# Side-chain requirements of a minibinder against a MarR family regulator

The target is a MarR family transcriptional regulator from Actinomycetes, with the sequence: MGIVTALVRSTFLVNAVYSESAREHGITMPQGQLLCVLMGRPYGMTELGAVLRLAKSSLTGLVDRTERNGLVRREPDPRDTRAVLVALTPEGKRLAGEFYAETCRRIEQLPAGLDAADRDRLADLLGRVVTDNEVPPVFLDR

The starting design is a 63-residue helical minibinder: SEEEEAKEQLKEALQFLELAKEYLETKKEKKLAKGVFKNYFEDMLDKEAYKKVAKEFEEWVKE

Structure prediction before any mutation:
Amino acid sequence: MGIVTALVRSTFLVNAVYSESAREHGITMPQGQLLCVLMGRPYGMTELGAVLRLAKSSLTGLVDRTERNGLVRREPDPRDTRAVLVALTPEGKRLAGEFYAETCRRIEQLPAGLDAADRDRLADLLGRVVTDNEVPPVFLDR
Amino acid sequence: SEEEEAKEQLKEALQFLELAKEYLETKKEKKLAKGVFKNYFEDMLDKEAYKKVAKEFEEWVKE
């Protein structure tokens, strides 16, 4: 298997973990991604759209649905009163924490067939690729 | 506009299907990709666009 095929198939494998975990927590995969991003801090709508790679109307709909579920809320941005920040509610923080922890646990099991040296090497190599491509740090592992 | 944004979401759904068809081989992989598609795009696409792409996914999984 070449590097292109390995990378592409790995995205489906990881996405399947996220999808299944989200369903078991009563949320959709986009909602799960939104909650995980917001675990780090509140975001303005423009920045959130860039991080999630969502067009404005799709993001607005996602935030509306997630707010109706009581998991996020819109707040005025104190630095620009014409802008809003999206932030987790207390229930949103609890659910995001549970979802994130379970998802991480399942992802850790994916390379269980590799010994520790190979897992560490794989993580190092993928980490260099991610860093070189300037992928936003949207998870709490920092 | 809403119409342009809807076309972009449909384009992304079709690109996801195309990528899955090109790289995935086993029935298990196809079923996983169909599940991911449903859980992500059912929430993000209008109902008629979702149904059309979902039908293509179902047919591809059966191959």
């Amino acid at each position: 298997m070449g590097i292109v095929t390995a990378l592409v198939r790995s995205t489906f494998l990881v996405n399947a973990v996220y999808s299944e975990s989200a369903r078991e927590h009563g949320i959709t995969m986009p909602q799960g991604q939104l909650l995980c991003v917001l675990m780090g801090r509140p975001y303005g709508m423009t920045e959130l759209g860039a991080v999630l790679r969502l067009a404005k109307s799709s993001l607005t709909g996602l935030v509306d649905r997630t707010e109706r579920n009581g998991l996020v809320r819109r707040e005025p941005d104190p630095r620009d009163t014409r802008a809003v920040l999206v932030a987790l509610t207390p229930e949103g923080k609890r659910l995001a924490g549970e979802f994130y922890a379970e998802t991480c646990r399942r992802i850790e099991q994916l390379p269980a067939g590799l010994d520790a040296a190979d897992r560490d090497r794989l993580a190092d190599l993928l980490g260099r690729v991610v860093t070189d491509n300037e992928v936003p740090p949207v998870f709490l592992d920092r | 506009s809403e119409e342009e944004e809807a076309k972009e979401q449909l384009k992304e759904a079709l690109q996801f299907l195309e990528l899955a068809k090109e790289y995935l081989e086993t029935k298990k992989e196809k079923k996983l990709a169909k599940g991911v598609f449903k859980n992500y795009f059912e929430d993000m696409l209008d109902k008629e666009a979702y149904k059309k792409v979902a039908k293509e996914f179902e047919e591809w999984v059966k191959e």

The site is largely helical. On the target it comprises a stretch from Val4 to Arg23, a segment from Ile27 to Gln33, and a patch from Arg53 to Ser58, together with Arg65. All structures and outcomes are computed rather than measured, with each effect inferred by comparing predicted interfaces. Each step mutates the baseline, meaning the best design so far, and is judged against it.

## Step 1. Leu24Phe

With Leu24Phe, predicted binding goes down. The binder's Leu24 lies in the loop after helix 1 and rests against target Phe12. The variant has no reliable pose, so its contacts are unknown, but a larger, more rigid ring may be hard to fit here.

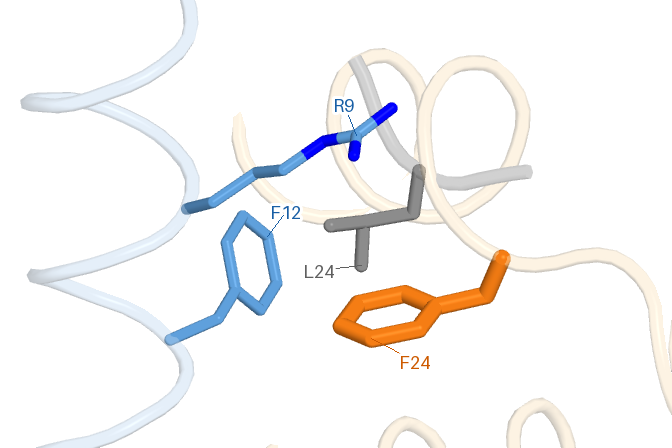
Leu24Phe beside target Arg9 and Phe12, with the old side chain in gray, the new one in orange and target residues in blue. Dashes in these pictures mark polar contacts in a single prediction; a bond that most other predictions lack is treated as absent in the text.

## Step 2. Leu32Gly

For the Leu32Gly variant, we would expect much weaker binding than the baseline's. Leu32, in binder helix 2, covers target Ala16, and without it the model cannot place the binder with confidence. Glycine removes the side chain and favors helices poorly, either of which could explain the loss.

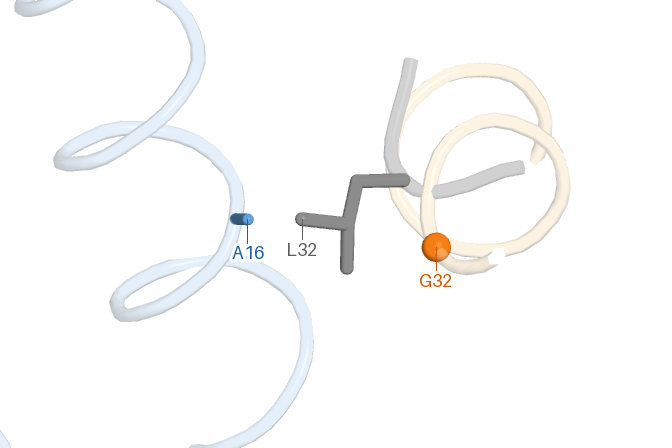
Leu32Gly near target Ala16, with the variant laid onto the earlier design's pose.

## Step 3. Glu5Ser/Leu24Phe

Evaluated against the target, Glu5Ser/Leu24Phe shows a loss in predicted affinity. In binder helix 1, Glu5 contacts target Ala55 and Ser57 and hydrogen bonds to both the backbone and side chain of the latter. The pose is again uncertain. Since Leu24Phe is unfavorable by itself, this pair says little about the serine.

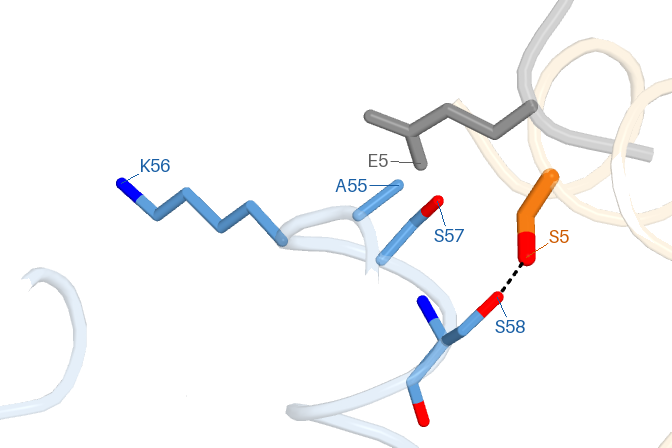
Glu5Ser with target Ala55, Lys56, Ser57 and Ser58.

## Step 4. Glu5Asp

The model indicates that Glu5Asp strengthens the interface. The binder's aspartate keeps the packing against target Ala55 and Ser57 and both hydrogen bonds to Ser57, so the contacts alone do not explain the gain. A shorter side chain may make the same bonds while giving up less flexibility. Asp5 enters the baseline.

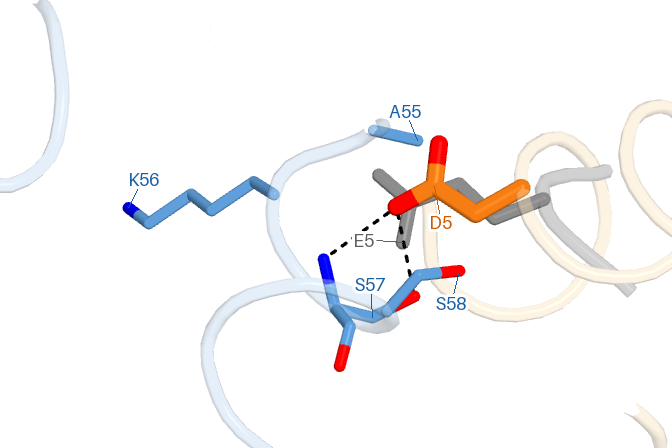
Glu5Asp with target Ala55, Lys56, Ser57 and Ser58.

## Step 5. Leu19Ile

The binder with Leu19Ile is predicted to be comparable to the baseline. Leu19, in binder helix 1, touches target Val8 and Phe12, whereas isoleucine reaches only Phe12. The Val8 contact therefore seems dispensable. The baseline keeps leucine.

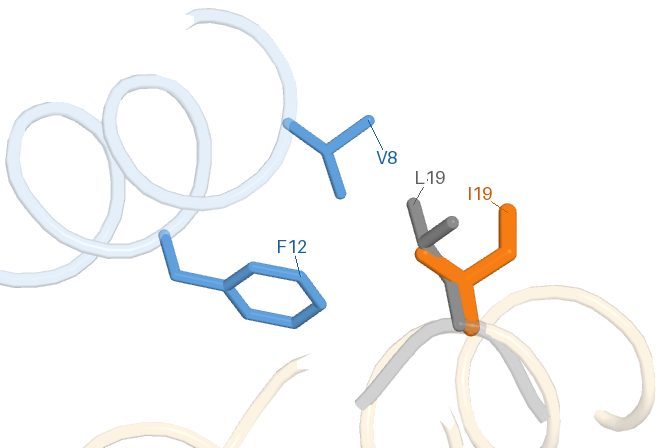
Leu19Ile beside target Val8 and Phe12.

## Step 6. Asp46Pro/Trp60Phe

Following Asp46Pro/Trp60Phe, modelled binding is enhanced. Neither binder position, 46 in a loop or 60 in helix 3, makes steady contact with the target before or after. Elsewhere, binder Glu25 gains packing and a salt bridge with target Arg9, and binder Asn39 packs against target Ser19. Binder Asp43 loses its contacts with target Thr28 and its salt bridge to target Arg65.

The effect is presumably indirect, perhaps through a stiffer loop or a repacked core, and cannot be assigned to either mutation. Both are carried forward.

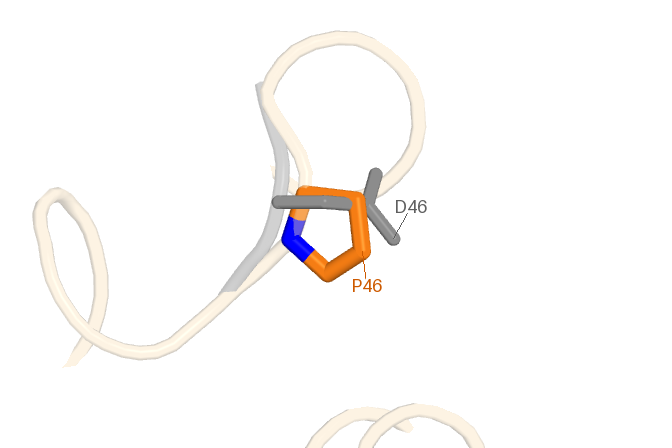
Asp46Pro, with no target residue close enough to be drawn.

## Step 7. Glu25Asp/Tyr40Gly

Predicted binding falls with Glu25Asp/Tyr40Gly. In the binder loop, Asp25 retains the salt bridge to target Arg9 but no longer packs against it. In helix 2, glycine leaves target Met29 and Pro30 almost bare where binder Tyr40 had covered them. Binder Asp43 recovers its bonds to target Thr28 and Arg65, apparently without compensating. Either loss of packing could be responsible, and the baseline stands.

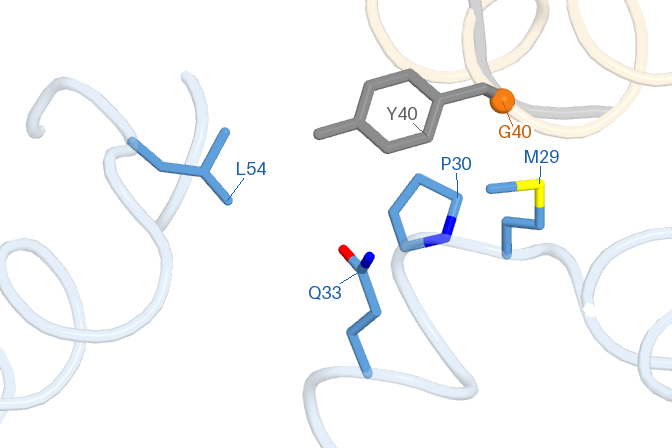
Tyr40Gly with target Met29, Pro30, Gln33 and Leu54.

## Step 8. Asn39Asp/Tyr40His

We would expect Asn39Asp/Tyr40His to bind more weakly than the baseline. Asn39, in binder helix 2, lies against target Ser19, Thr28 and Met29 and hydrogen bonds to the Met29 backbone. Aspartate gives up the Thr28 contact but adds a hydrogen bond to Ser19 and a salt bridge to target Arg23. Binder His40 still covers target Met29 and Pro30.

These local contacts do not obviously account for the decline. The loss of the link between binder Glu25 and target Arg9 may contribute, as may the cost of stripping water from a new charge.

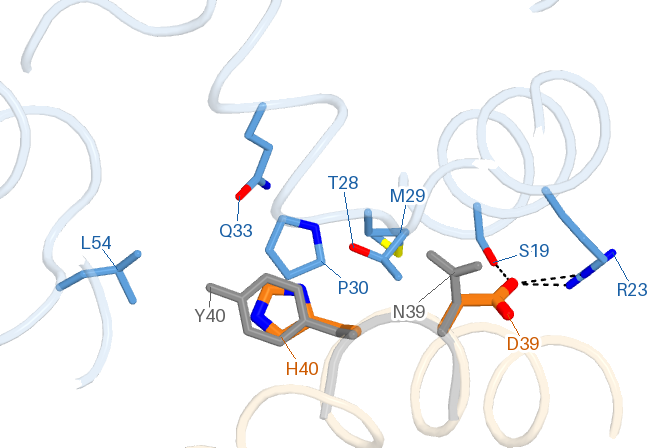
Asn39Asp/Tyr40His with target Ser19, Arg23, Thr28, Met29, Pro30, Gln33 and Leu54.

## Step 9. Leu19Tyr/Asn39Ala

Variant Leu19Tyr/Asn39Ala shows a large loss in computed affinity. Binder Tyr19 touches target Phe12 but not Val8, a pattern that isoleucine tolerated, although tyrosine is bulkier and more polar. Binder Ala39 loses the contact with target Thr28 and has no amide with which to bond to the target Met29 backbone. Crowding at one position and a missing hydrogen bond at the other are both plausible causes.

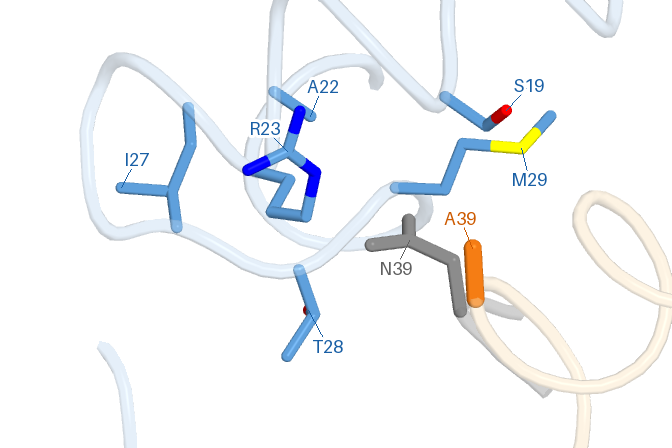
Asn39Ala with target Ser19, Ala22, Arg23, Ile27, Thr28 and Met29.

## Step 10. Phe16Ile

According to the model, Phe16Ile weakens the interface. Both residues at this position in binder helix 1 contact target Phe12, but a branched aliphatic chain probably matches the target's ring less well than another ring does. Packing also loosens in helix 2, where binder Val36 leaves target Ser19 and binder Asn39 leaves target Thr28. Phe16 is retained.

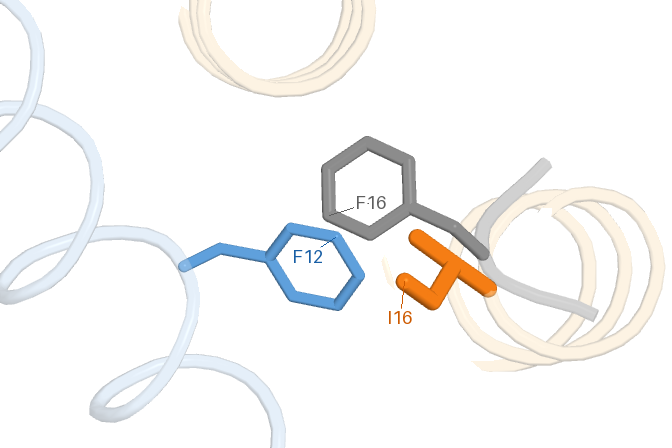
Phe16Ile beside target Phe12.

## Step 11. Gln9Asn/Glu12Lys

The binder with Gln9Asn/Glu12Lys is predicted to bind more strongly than the baseline. Both positions lie in helix 1. Binder Gln9 only grazes target Leu54 and Ser58 in the baseline, whereas asparagine hydrogen bonds to Ser58. Binder Glu12 has no steady partner, whereas lysine bonds to the backbone of target Arg53, its amino group being a donor suited to a carbonyl oxygen. Either new bond could underlie the gain, and both mutations join the baseline.

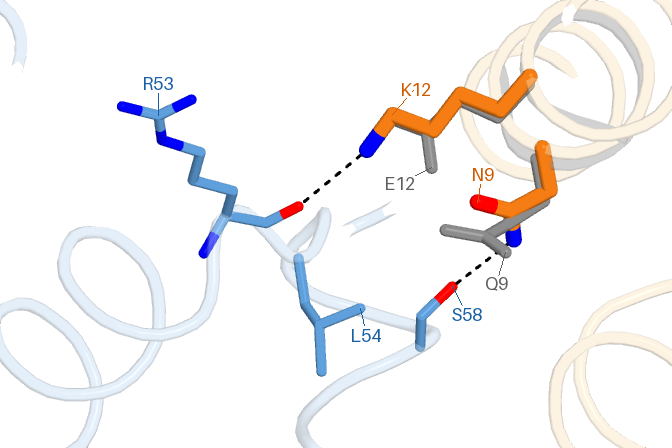
Gln9Asn/Glu12Lys with target Arg53, Leu54 and Ser58.

## Step 12. Tyr23Asp/Gly35His

After Tyr23Asp/Gly35His, predicted binding is greatly reduced. Tyr23, at the end of binder helix 1, spans target Val4, Thr5 and Val8. Aspartate keeps only Val8, while gaining a backbone hydrogen bond to target Arg9. In binder helix 2, Gly35 hardly reaches target Ser19, and histidine merely brushes target Ser19, Glu20 and Arg23. Replacing a broad ring with a small charge on a mostly nonpolar patch is a likely cause, though the histidine may share in the loss.

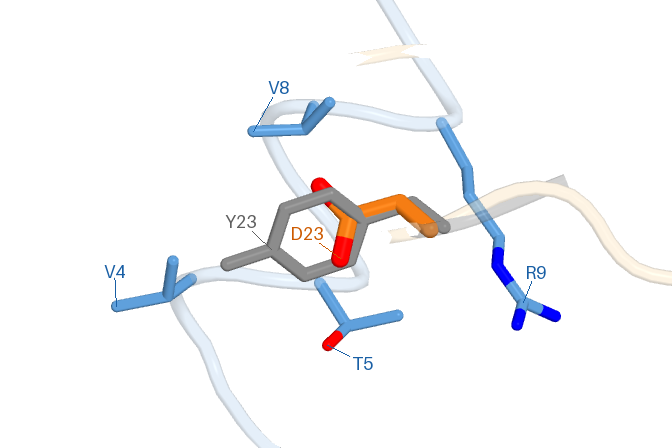
Tyr23Asp with target Val4, Thr5, Val8 and Arg9.

## Step 13. Leu32Gln

With Leu32Gln, predicted binding goes up. The binder's glutamine covers target Ala16 as leucine did, and binder Asn39 loses its hydrogen bonds to target Ser19, so the contacts offer no direct explanation. Taken with the glycine result, this suggests that the position needs a helix-compatible side chain that reaches Ala16, and that a polar tip is acceptable. Gln32 is carried forward.

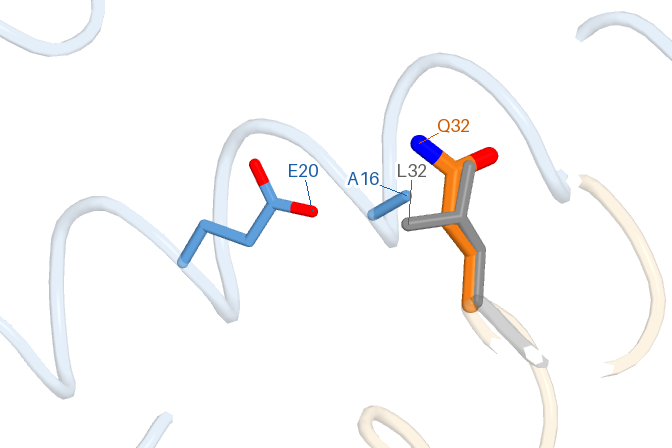
Leu32Gln near target Ala16 and Glu20.

## Step 14. Asp43Tyr

For Asp43Tyr, expected binding is on par with the baseline's. Asp43, in binder helix 2, packs against target Arg65 and forms a salt bridge with it. Tyrosine gives up the charge pair but rests against both Arg65 and target Thr28, while binder Asn39 regains its bonds to target Ser19. These changes may roughly cancel. The baseline keeps aspartate.

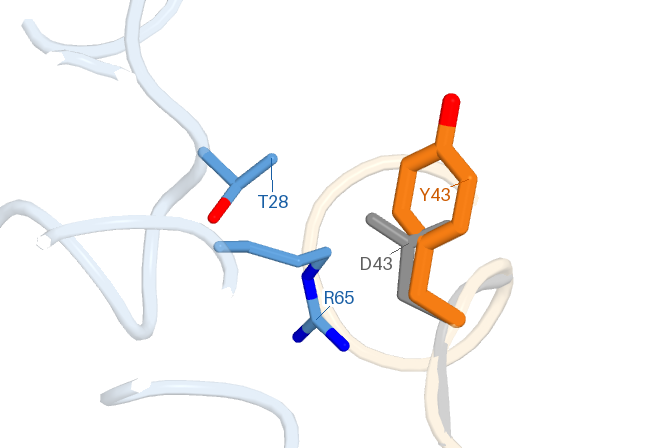
Asp43Tyr with target Thr28 and Arg65.

## Step 15. Met44Ile

Modelled against the target, Met44Ile loses affinity. Met44, in binder helix 2, reaches target Pro30 and Leu54. Isoleucine loses both and only skims target Ser58, while binder Asp43 stops packing against target Arg65. The long, flexible methionine probably reaches a nonpolar surface that a shorter, branched chain cannot, and it stays in the baseline.

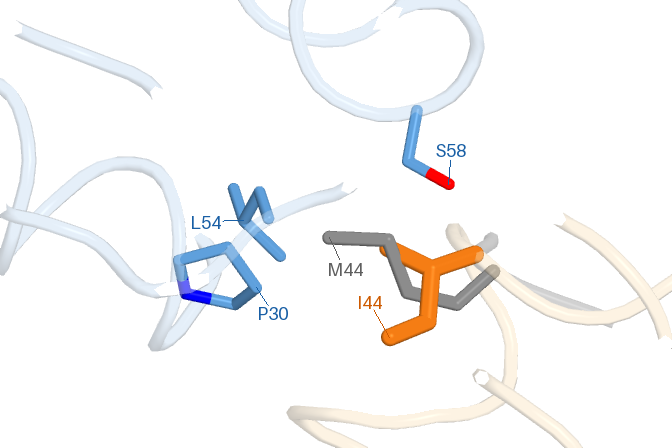
Met44Ile with target Pro30, Leu54 and Ser58.

## Step 16. Leu19Ile

The model suggests that Leu19Ile leaves the strength of the interface essentially intact. In the present baseline, binder Leu19 contacts only target Phe12, and isoleucine does the same. As in step 5, either aliphatic side chain appears adequate, and leucine remains.

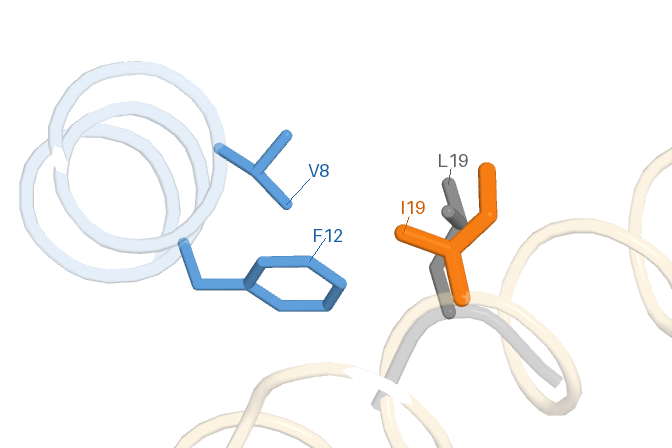
Leu19Ile with target Val8 and Phe12.

## Step 17. Leu24Phe

The binder with Leu24Phe is predicted to be far weaker than the current baseline. The leucine's contact with target Phe12 again gives way to a complex that cannot be placed reliably. The mutations adopted since step 1 evidently do not make this binder loop more accepting of a ring, although a steric cause remains an inference.

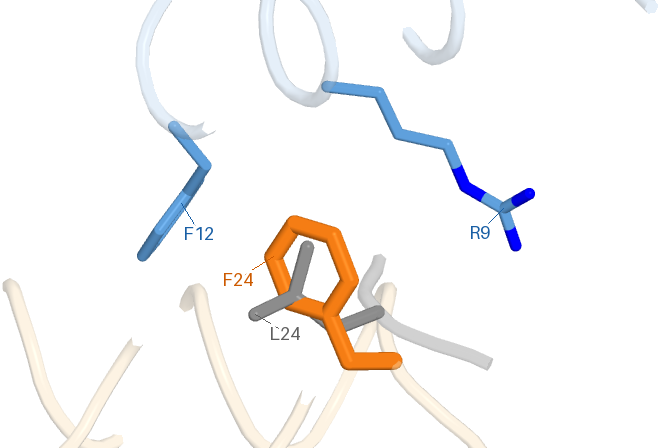
Leu24Phe with target Arg9 and Phe12.

## Step 18. Lys12Tyr/Glu29Asp

Following Lys12Tyr/Glu29Asp, computed binding is sharply reduced. Binder Tyr12 loses the lysine's hydrogen bond to the target Arg53 backbone and scarcely touches that residue. In binder helix 2, shortening Glu29 to aspartate breaks the salt bridge to target Arg9, and binder Glu25 also stops packing against that arginine. Two polar anchors disappear together, so their contributions cannot be separated. Neither mutation is kept.

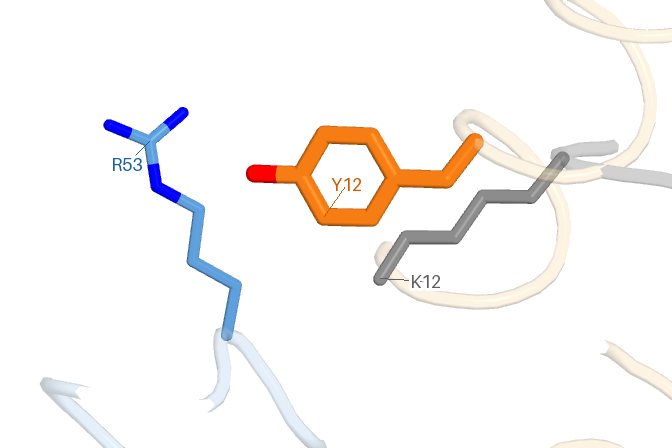
Lys12Tyr beside target Arg53.

## The resulting design and what the target favors

The best design is the baseline established at step 13, carrying Glu5Asp/Gln9Asn/Glu12Lys/Leu32Gln/Asp46Pro/Trp60Phe: SEEEDAKENLKKALQFLELAKEYLETKKEKKQAKGVFKNYFEDMLPKEAYKKVAKEFEEFVKE

Its interface is modelled with confidence, and it is predicted to bind far better than the starting design.

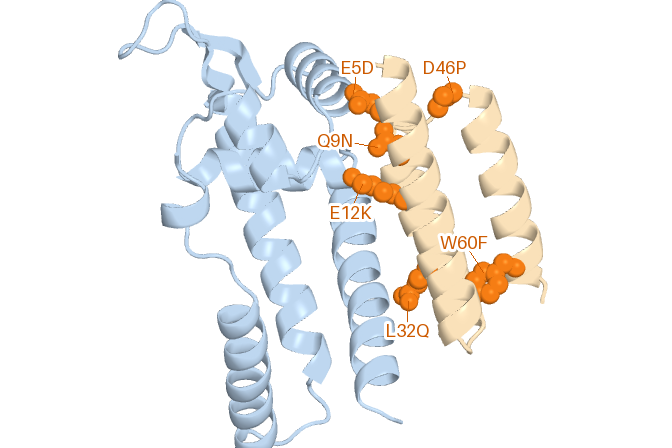
The whole final complex, with the target in pale blue, the binder in pale orange and side chains that differ from the start as orange spheres.

The predictions favor a nonpolar cluster around target Phe12, formed by binder Phe16, Leu19, Ala20, Leu24 and Ala33. Binder position 16 prefers phenylalanine to isoleucine, 19 accepts leucine or isoleucine, and 24 prefers leucine to phenylalanine. Packing continues with binder Tyr23 over target Val4, Thr5 and Val8, binder Gln32 and Val36 over target Ala16, binder Tyr40 on target Pro30, and binder Met44 on target Pro30 and Leu54.

Around this core, the predictions favor polar groups of suitable length. Binder Asp5, Asn9 and Lys12 bond to target Ser57, Ser58 and the Arg53 backbone, respectively. Binder Glu25 and Glu29 pair with target Arg9, and binder Asn39 bonds to the target Met29 backbone. Facing target Arg65, binder position 43 takes either aspartate or tyrosine. Away from the interface, binder Pro46 and Phe60 are favored as a pair.

The clearest substitutions to avoid in the binder are phenylalanine at 24, glycine at 32 and isoleucine at 16 or 44. Shortening Glu25 or Glu29, or replacing Lys12, Tyr23, Asn39 or Tyr40, also looks unfavorable in the predictions, although that evidence comes only from paired mutations.